# Editing a minibinder against a Vibrio GNAT-family acetyltransferase

The surface covered by this binder lies on an acetyltransferase (GNAT) family protein from Vibrio. It takes in the target's first strand, a second strand beside it, and neighbouring helices and loops, and it mixes charged side chains with hydrophobic ones. All structures and binding effects described here come from computation, and none has been measured in a laboratory.

The target sequence is: MLIRTEAPADILFIKQLLSSIFSSSEEVSLVTTLRENGRRTLSLVACTDEGEKIGYIMFSPLIVNGEDSHWQVISLVCIDEQYRGQGLATQLVKEGLNSLIEFGYPGCVVADNSSFWQKLGFRHVTLDFSKKLQIFSFNEQPFPQGDLSFGDEFDGLALAQMR

The starting binder, 81 residues long, is: MELSREELERELIRYINQMGEHDPSMLGNLSRETLAELLKAARGIEARFRNGELSPEEFERRLRILIDHMADRAEAAARRR

This is the structural model for those sequences.
């Protein structure tokens, strides 16, 4: 599997992939508005060795008390159904996290309670699991305190989930 | 001693030219602080490669993603002007 930065030519593929996986236009709208609003921190495309595009991940800023915390949200991650069950989502998430670490970001969050994230280094920060929040602190950076927001782009949307 | 803006750009240009896909003039849109952060990231990737922690393929992939990130940040900075 080859992993590279999203390019403008990938936008149609990404729309098709999200539509097939999520059965909704909300995920397409999310990534489109994050790009338009300048809140796309990092986006990666996964490809086969033959160049077939099979996966996507996007990261966007976490807002705390109305300000950019520099922590990042996994906005979504997905793998083409034909290629699922091969550990490819894990590889794609690891690549993105490694890039964020190298770039100097303090940490990452995901709005999902699944144990998949714990194997990647995420952990819960509250006993109230109704909040659906796990975090990965890079280099033991403290998680910011305050009113958390992923941004208006996420209104009414279930957040990042592996597919 | 801190590197000057010109020294930061010169060092980053070496990495950009290694990949061959971006015009180094884009660095002019970035603040000195951002240039320093990106150079630290590039040197960190190179150090891991020299220490045997990254294969040549992994080194190239990670450096290319960083340089694309530099270009994205430079474009965003240019839009605010």
């Amino acid at each position: 599997m080859l992993i590279r930065t999203e390019a403008p030519a990938d936008i149609l593929f990404i729309k098709q992939l999200l539509s097939s996986i999520f059965s909704s236009s909300e995920e397409v709208s999310l990534v489109t508005t994050l790009r338009e609003n300048g809140r796309r921190t990092l986006s990666l495309v996964a490809c086969t060795d033959e160049g077939e595009k099979i996966g996507y991940i996007m990261f966007s800023p976490l807002i705390v008390n109305g300000e950019d915390s520099h922590w990042q949200v996994i906005s979504l991650v997905c793998i083409d159904e034909q290629y699922r069950g091969q550990g490819l989502a894990t590889q794609l998430v690891k690549e993105g996290l490694n890039s964020l670490i190298e770039f100097g970001y303090p940490g990452c969050v995901v709005a999902d309670n699944s144990s998949f994230w714990q194997k990647l280094g995420f952990r819960h920060v509250t006993l109230d699991f109704s909040k659906k929040l796990q975090i990965f602190s890079f280099n033991e950076q403290p998680f910011p305190q305050g009113d958390l927001s992923f941004g208006d782009e996420f209104d009414g949307l279930a957040l990042a989930q592996m597919r | 001693m801190e590197l000057s803006r010109e020294e930061l750009e010169r060092e980053l240009i070496r990495y950009i030219n290694q990949m061959g896909e971006h015009d180094p003039s884009m660095l002019g849109n970035l603040s000195r602080e951002t240039l320093a952060e990106l150079l630290k990231a590039a040197r960190g990737i190179e150090a891991r490669f020299r220490n045997g922690e990254l294969s040549p393929e992994e080194f190239e992939r990670r450096l290319r993603i960083l340089i694309d990130h530099m270009a994205d940040r430079a474009e965003a900075a240019a839009r605010r002007r």

The binder meets the target through its third and fourth helices. From helix 3, Ile45 and Arg48 reach the target's Glu102. Along helix 4, Arg61, Arg62, Ile65, Leu66, Asp68, His69 and Asp72 face a patch that includes the target's Glu95, Glu102, Phe103, Leu44, Thr5 and Arg40. Each design edits the running best, initially the starting binder, and is compared with it.

## Design 1: Ile45His and His69Met

The computed result for Ile45His with His69Met is much weaker binding. On helix 3, His45 hydrogen-bonds to the target's Glu102, where isoleucine packed. On helix 4, Met69 keeps histidine's contact with the target's Phe103 and extends to Leu42, Ser99 and Leu100.

Despite this and other new packing, the binder's Arg48 loses its salt bridge to the target's Glu102, and Arg62 stops packing against that glutamate. Added hydrophobic contact may not compensate for disturbing this charged cluster. Neither edit is kept.

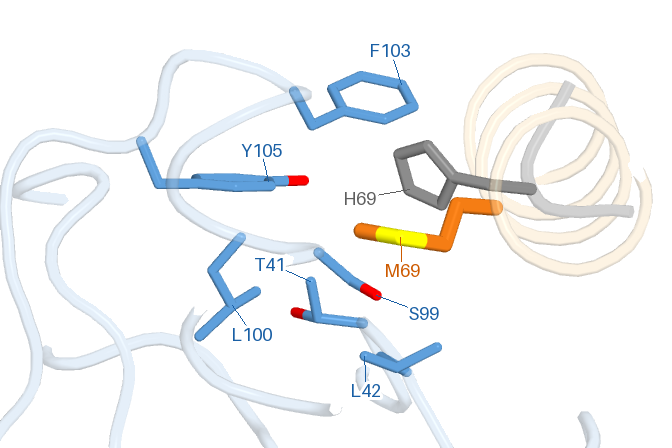
His69Met, with the old side chain in gray, the new one in orange, and target residues including Leu42, Ser99, Leu100 and Phe103 in blue. In every panel, a dashed line is a polar contact in that particular model; the description keeps to bonds found in a majority of the models.

## Design 2: Ala41Asp and Leu66Met

For the Ala41Asp and Leu66Met variant, we would expect binding far weaker than the running best's. Asp41 on helix 3, like alanine, only grazes the target's Glu102 and Phe103, while Met66 on helix 4 rests on Phe103 as leucine did.

These contacts do not explain the loss, although a carboxylate near the target's Glu102 could be repelled. Both edits are dropped.

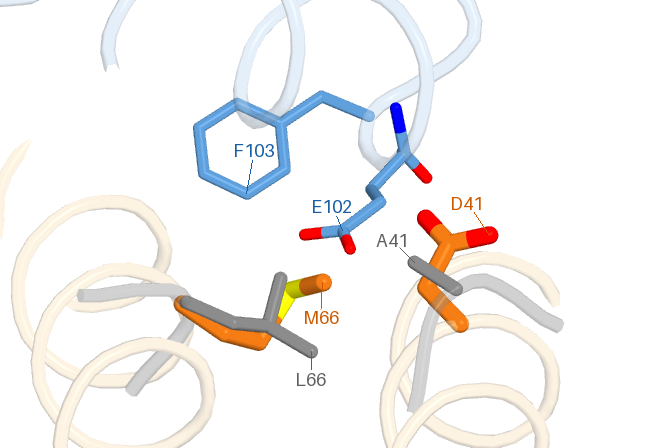
Leu66Met and Ala41Asp beside the target's Glu102 and Phe103.

## Design 3: Ile65His and His69Ile

Set against the running best, Ile65His with His69Ile is computed to be strongly negative for binding. Originally, Ile65 lies against the target's Leu44 and His69 against Phe103. The variant has no reliable placement on the target, so its contacts cannot be read. Exchanging a hydrophobic side chain and a polar ring one helical turn apart may mismatch either site. The starting binder stands.

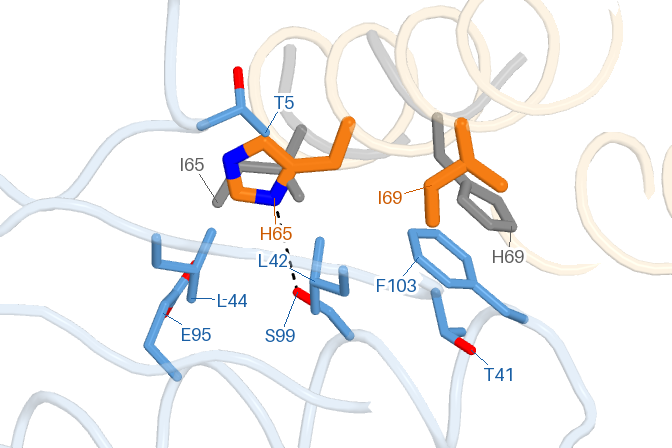
Ile65His and His69Ile, with target residues including Thr5, Thr41, Leu44 and Phe103.

## Design 4: Ile45Val and Arg48Ala

Ile45Val with Arg48Ala carries a predicted loss of affinity. The smaller Val45 still packs on the target's Glu102, but Ala48 has neither the reach nor the charge to replace arginine's salt bridge to it. The missing ion pair is the likelier cause, though it is not tested alone. The edits are set aside.

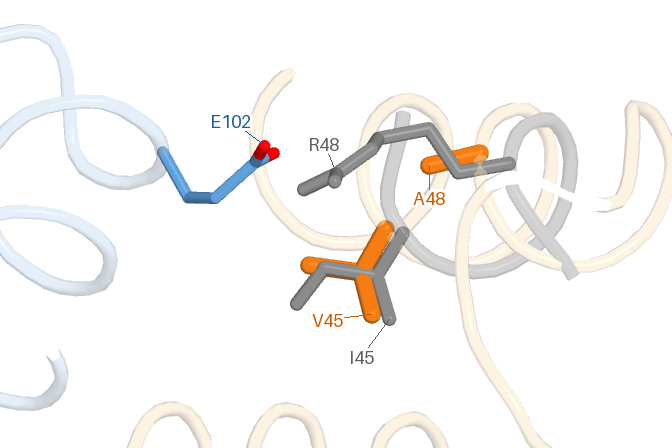
Ile45Val and Arg48Ala with the target's Glu102.

## Design 5: Arg61Met and Leu66Ile

Computation gives much weaker binding for Arg61Met with Leu66Ile. Met61 trades a salt bridge with the target's Glu95 for packing on Ile3 and Glu95. Ile66 preserves the contact with the target's Phe103, but the binder's Arg62 no longer packs on Glu102.

Methionine offers no strong hydrogen-bonding group, and β-branched isoleucine suits a helix less well than leucine. Either could contribute, and neither is retained.

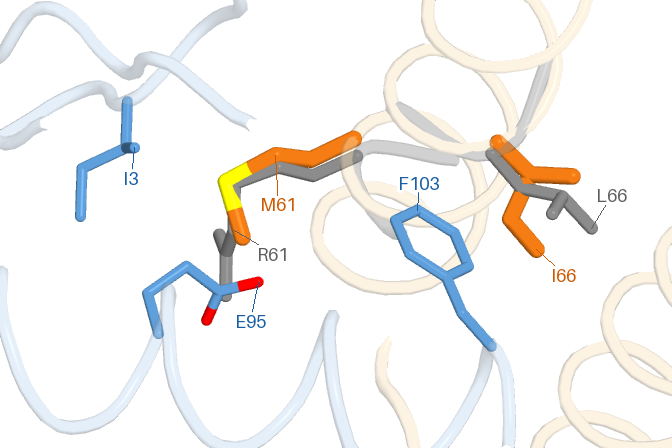
Arg61Met and Leu66Ile near the target's Ile3, Glu95 and Phe103.

## Design 6: Ala41Arg and Ile45Arg

With Ala41Arg and Ile45Arg, binding is expected to fall far below the running best's. Beforehand, Ala41 sits at the edge of the target's Glu102 and Phe103, and Ile45 packs on Glu102. Afterwards, no dependable arrangement of the complex emerges. Positive charge might seem suited to a glutamate, but these long side chains may crowd helix 3 against the target. Both are discarded.

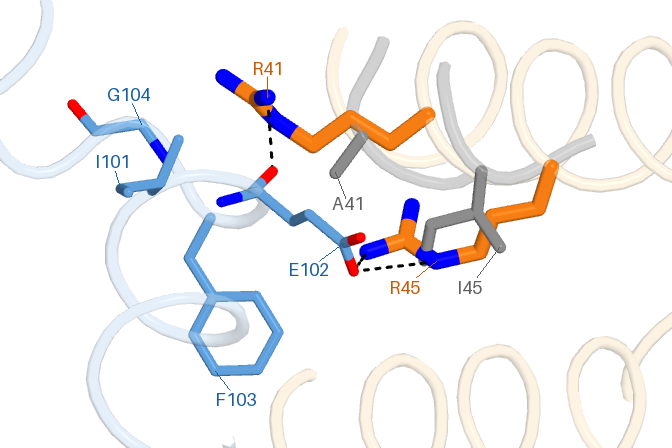
Ala41Arg and Ile45Arg next to the target's Ile101, Glu102, Phe103 and Gly104.

## Design 7: Arg61Met and Arg62Gln

The modelled effect of Arg61Met with Arg62Gln is a large decline in binding. Met61 again packs on the target's Ile3 and Glu95 in place of a salt bridge. Arg62 had packed on the target's Asn98 and Glu102 and paired with the latter's charge, whereas Gln62 only brushes Glu95 and Asn98. Removing both positive charges plausibly leaves this acidic helix poorly complemented. The running best is unchanged.

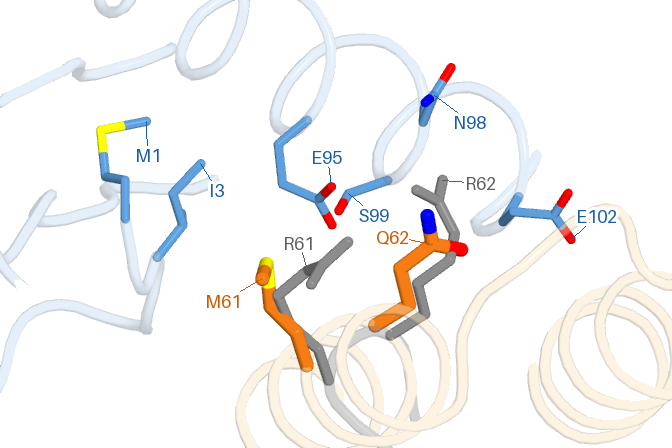
Arg62Gln and Arg61Met, with target residues including Ile3, Glu95, Asn98 and Glu102.

## Design 8: Ile65Val and His69Arg

Ile65Val with His69Arg points to a large predicted loss of affinity. The former contacts, with the target's Leu44 and Phe103 respectively, give way to a complex too uncertain to interpret. Valine shortens one side chain, while arginine brings length and charge beside an aromatic ring, but their effects cannot be separated. Neither goes forward.

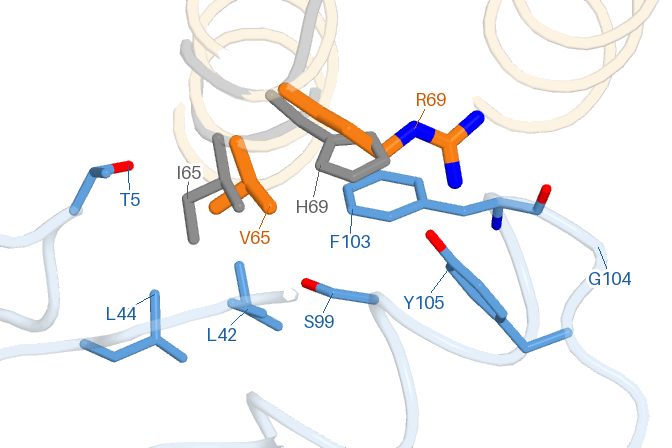
Ile65Val and His69Arg laid onto the earlier design's pose, with target residues including Leu44, Phe103 and Tyr105.

## Design 9: Glu57Leu and Asp68Ser

Computed binding is essentially unaltered by Glu57Leu with Asp68Ser. On helix 4, Glu57 only skimmed the target's Leu2, and Leu57 makes no lasting contact. Ser68 reproduces aspartate's hydrogen bond and packing with the target's Thr5, which the binder's Ile65 now also touches. This suggests that a small hydrogen-bonding group suffices at position 68, with or without charge. The edits are not adopted.

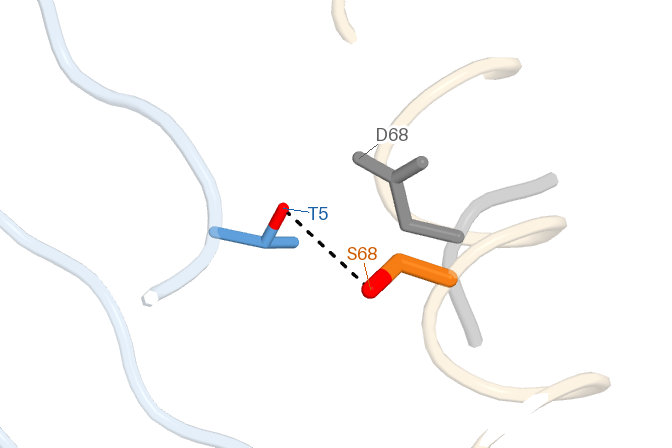
Asp68Ser beside the target's Thr5.

## Design 10: Glu37Arg and Ile65Leu

For Glu37Arg with Ile65Leu, we would expect stronger binding than the running best's. On helix 3, Glu37 had no stable partner, whereas Arg37 packs on the target's Gly104. Leu65 shifts from isoleucine's contact with the target's Leu44 to Arg4 and Thr5 on the first strand.

Farther along helix 4, Arg73 gains a hydrogen bond to the backbone of the target's Arg40, and Ala76 settles against Gly38. Leucine branches farther from the backbone than isoleucine and may let the helix seat better, although Arg37 could equally contribute. Both edits are carried forward in the new running best.

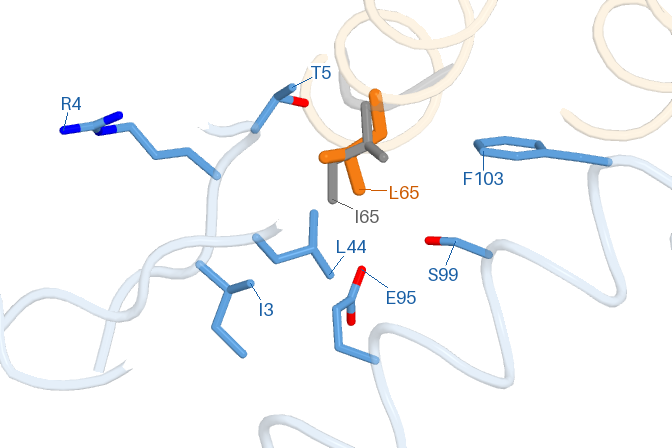
Ile65Leu, with target residues including Arg4, Thr5 and Leu44.

## Design 11: Arg61Leu and Asp68Leu

Compared with the new running best, Arg61Leu with Asp68Leu is computed to be negative for binding. Neither leucine holds a steady contact, so the salt bridge to the target's Glu95 and the hydrogen bond to Thr5 disappear.

The binder's Arg37 gains a hydrogen bond to the target's His70, and Ala41 packs on Phe103. However, the binder's Leu65 leaves the target's Arg4, and its His69 and Arg79 lose hydrogen bonds to the target backbone. The polar groups at 61 and 68 may help hold helix 4 in register. The leucines are not kept.

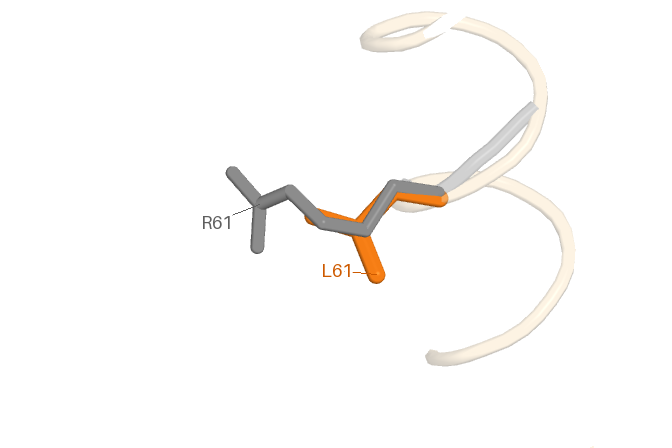
Arg61Leu, with the old binder laid onto the new pose and no target residue near enough to draw.

## Design 12: Arg62Gln and Leu65Ile

A large affinity loss is predicted for Arg62Gln with Leu65Ile. Gln62 gives up the salt bridge to the target's Glu102 and scarcely reaches Glu95. Ile65 turns from the target's Arg4 and Thr5 to Leu44 and Phe103, and the binder's Ala41 also packs on Phe103. Both designs containing Gln62 fare badly, consistent with a need for charge there, but this one also undoes an edit from design 10. Arg62 and Leu65 stay.

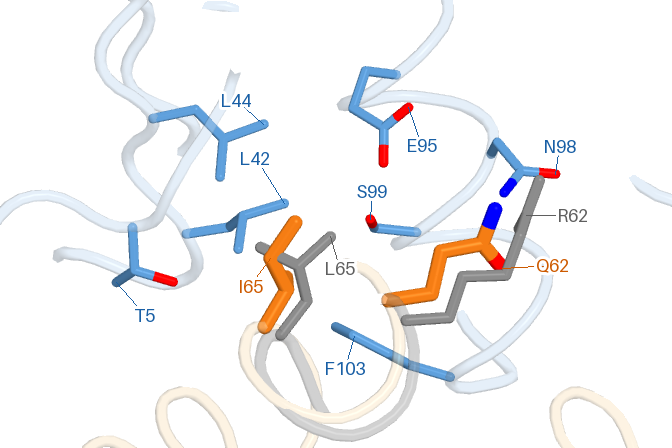
Leu65Ile and Arg62Gln, with target residues including Leu44, Glu95 and Phe103.

## Design 13: His69Ala and Arg79Asp

His69Ala with Arg79Asp yields much weaker computed binding. In the running best, His69 packs among the target's Thr41, Phe103 and Tyr105, hydrogen-bonding to Tyr105 and the Thr41 backbone. Arg79, late in helix 4, packs on the target's Glu36 and bonds to its backbone.

The variant cannot be placed with confidence. Alanine lacks the ring and its polar atoms, while aspartate brings negative charge towards a glutamate, so either edit could be responsible. Both are dropped.

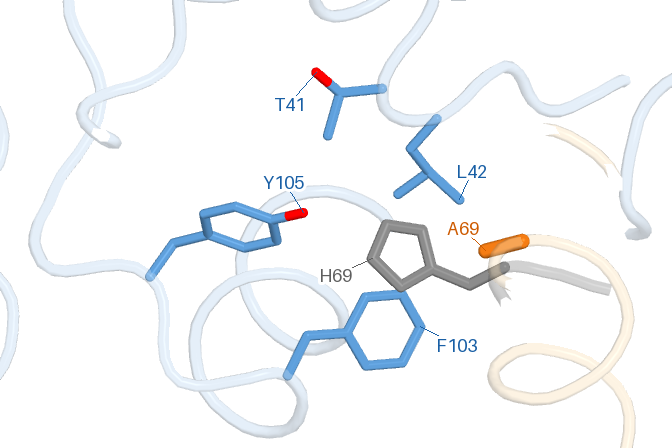
His69Ala among the target's Thr41, Leu42, Phe103 and Tyr105.

## Design 14: Arg62Lys and Leu65Met

We would expect the Arg62Lys and Leu65Met variant to bind more weakly than the running best. Lys62 preserves the salt bridge to the target's Glu102 and packs on it, though the binder's Ile45 loses that packing. Met65 contacts the target's Leu44 instead of Arg4 and Thr5. The decline is milder than in design 12, perhaps because position 62 stays positive, while both designs withdraw position 65 from the first strand. Neither edit is retained.

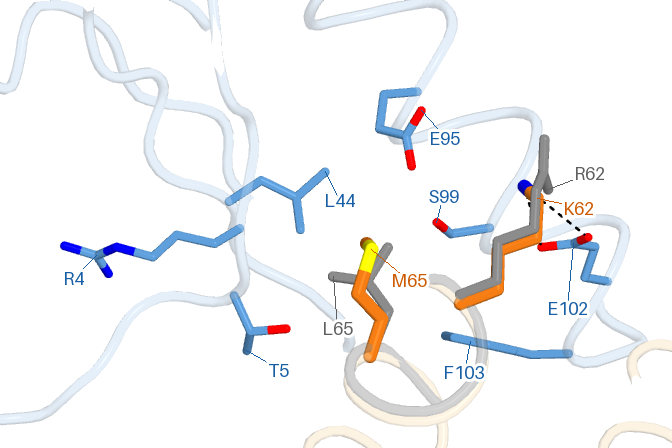
Leu65Met and Arg62Lys, with target residues including Arg4, Thr5, Leu44 and Glu102.

## Design 15: Leu54Tyr and Arg61Tyr

Relative to the running best, Leu54Tyr with Arg61Tyr is computed to be positive for binding. In the loop before helix 4, Leu54 had no regular target contact, while Tyr54 packs on and hydrogen-bonds to the target's Glu102. Tyr61 replaces the salt bridge to the target's Glu95 with packing on it and a hydrogen bond to the Ile3 backbone.

The binder's Arg62 switches its salt bridge from the target's Glu102 to Glu95, and Arg48 adds packing on Glu102, though Arg79 loses its backbone bond to Glu36. Both glutamates thus keep a positive partner. Unlike methionine or leucine at 61, tyrosine combines packing with a hydroxyl, which may explain the difference, but the credit cannot be divided between the tyrosines. Both are carried forward.

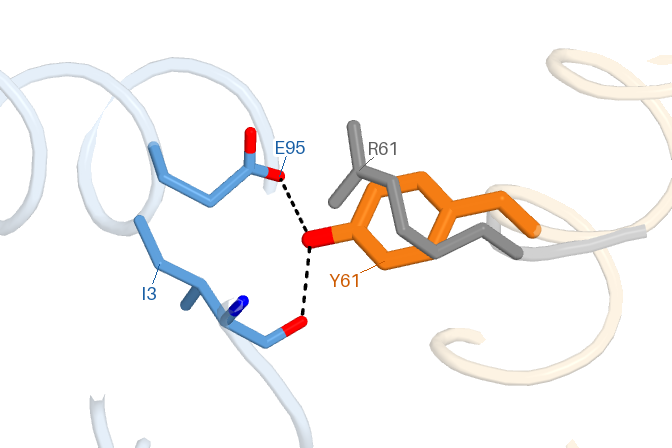
Arg61Tyr with the target's Ile3 and Glu95.

## The final design

The best design overall carries Glu37Arg, Leu54Tyr, Arg61Tyr and Ile65Leu. It is predicted to bind far better than the starting binder, with a confidently modelled interface.

Its sequence is: MELSREELERELIRYINQMGEHDPSMLGNLSRETLARLLKAARGIEARFRNGEYSPEEFEYRLRLLIDHMADRAEAAARRR

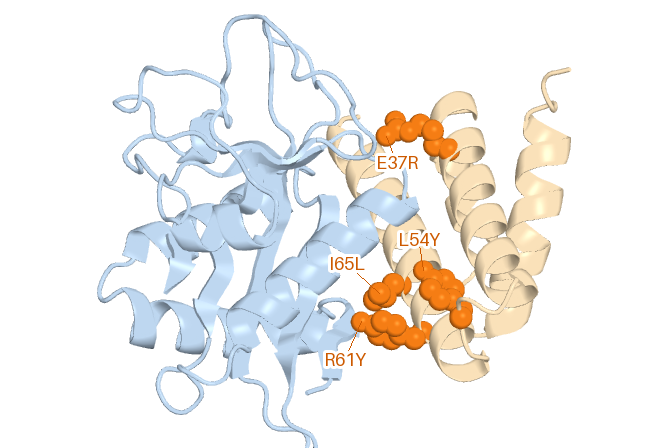
The whole final complex, with the target in pale blue, the binder in pale orange, and side chains that differ from the start as orange spheres.

## What this target wants from a binder

The predictions favor positive and hydrogen-bonding partners for the target's acidic helix. The binder's Arg48, Tyr54 and Ile45 surround the target's Glu102, while Arg62 and Tyr61 engage Glu95. Position 61 can do without charge when tyrosine bonds to the target backbone and Arg62 takes over the salt bridge.

In the middle of the interface, they favor leucine at binder position 65, directed towards the target's first strand, and Ala41 and Leu66 against Phe103. Position 68 suits a small hydrogen-bonding partner for the target's Thr5. His69 supplies both ring packing and hydrogen bonds, and every design replacing it is predicted to be far worse. Beyond it, the binder's Asp72 and Glu75 pair with the target's Arg40, and Arg73 bonds to that residue's backbone, although these positions are never edited.

The predictions argue against removing the charge at 48 or 62, placing charged side chains at 41, or using purely hydrophobic residues at 61 or 68. Since all edits come in pairs, these preferences remain inferences, but together they favor packing that preserves the polar network around it.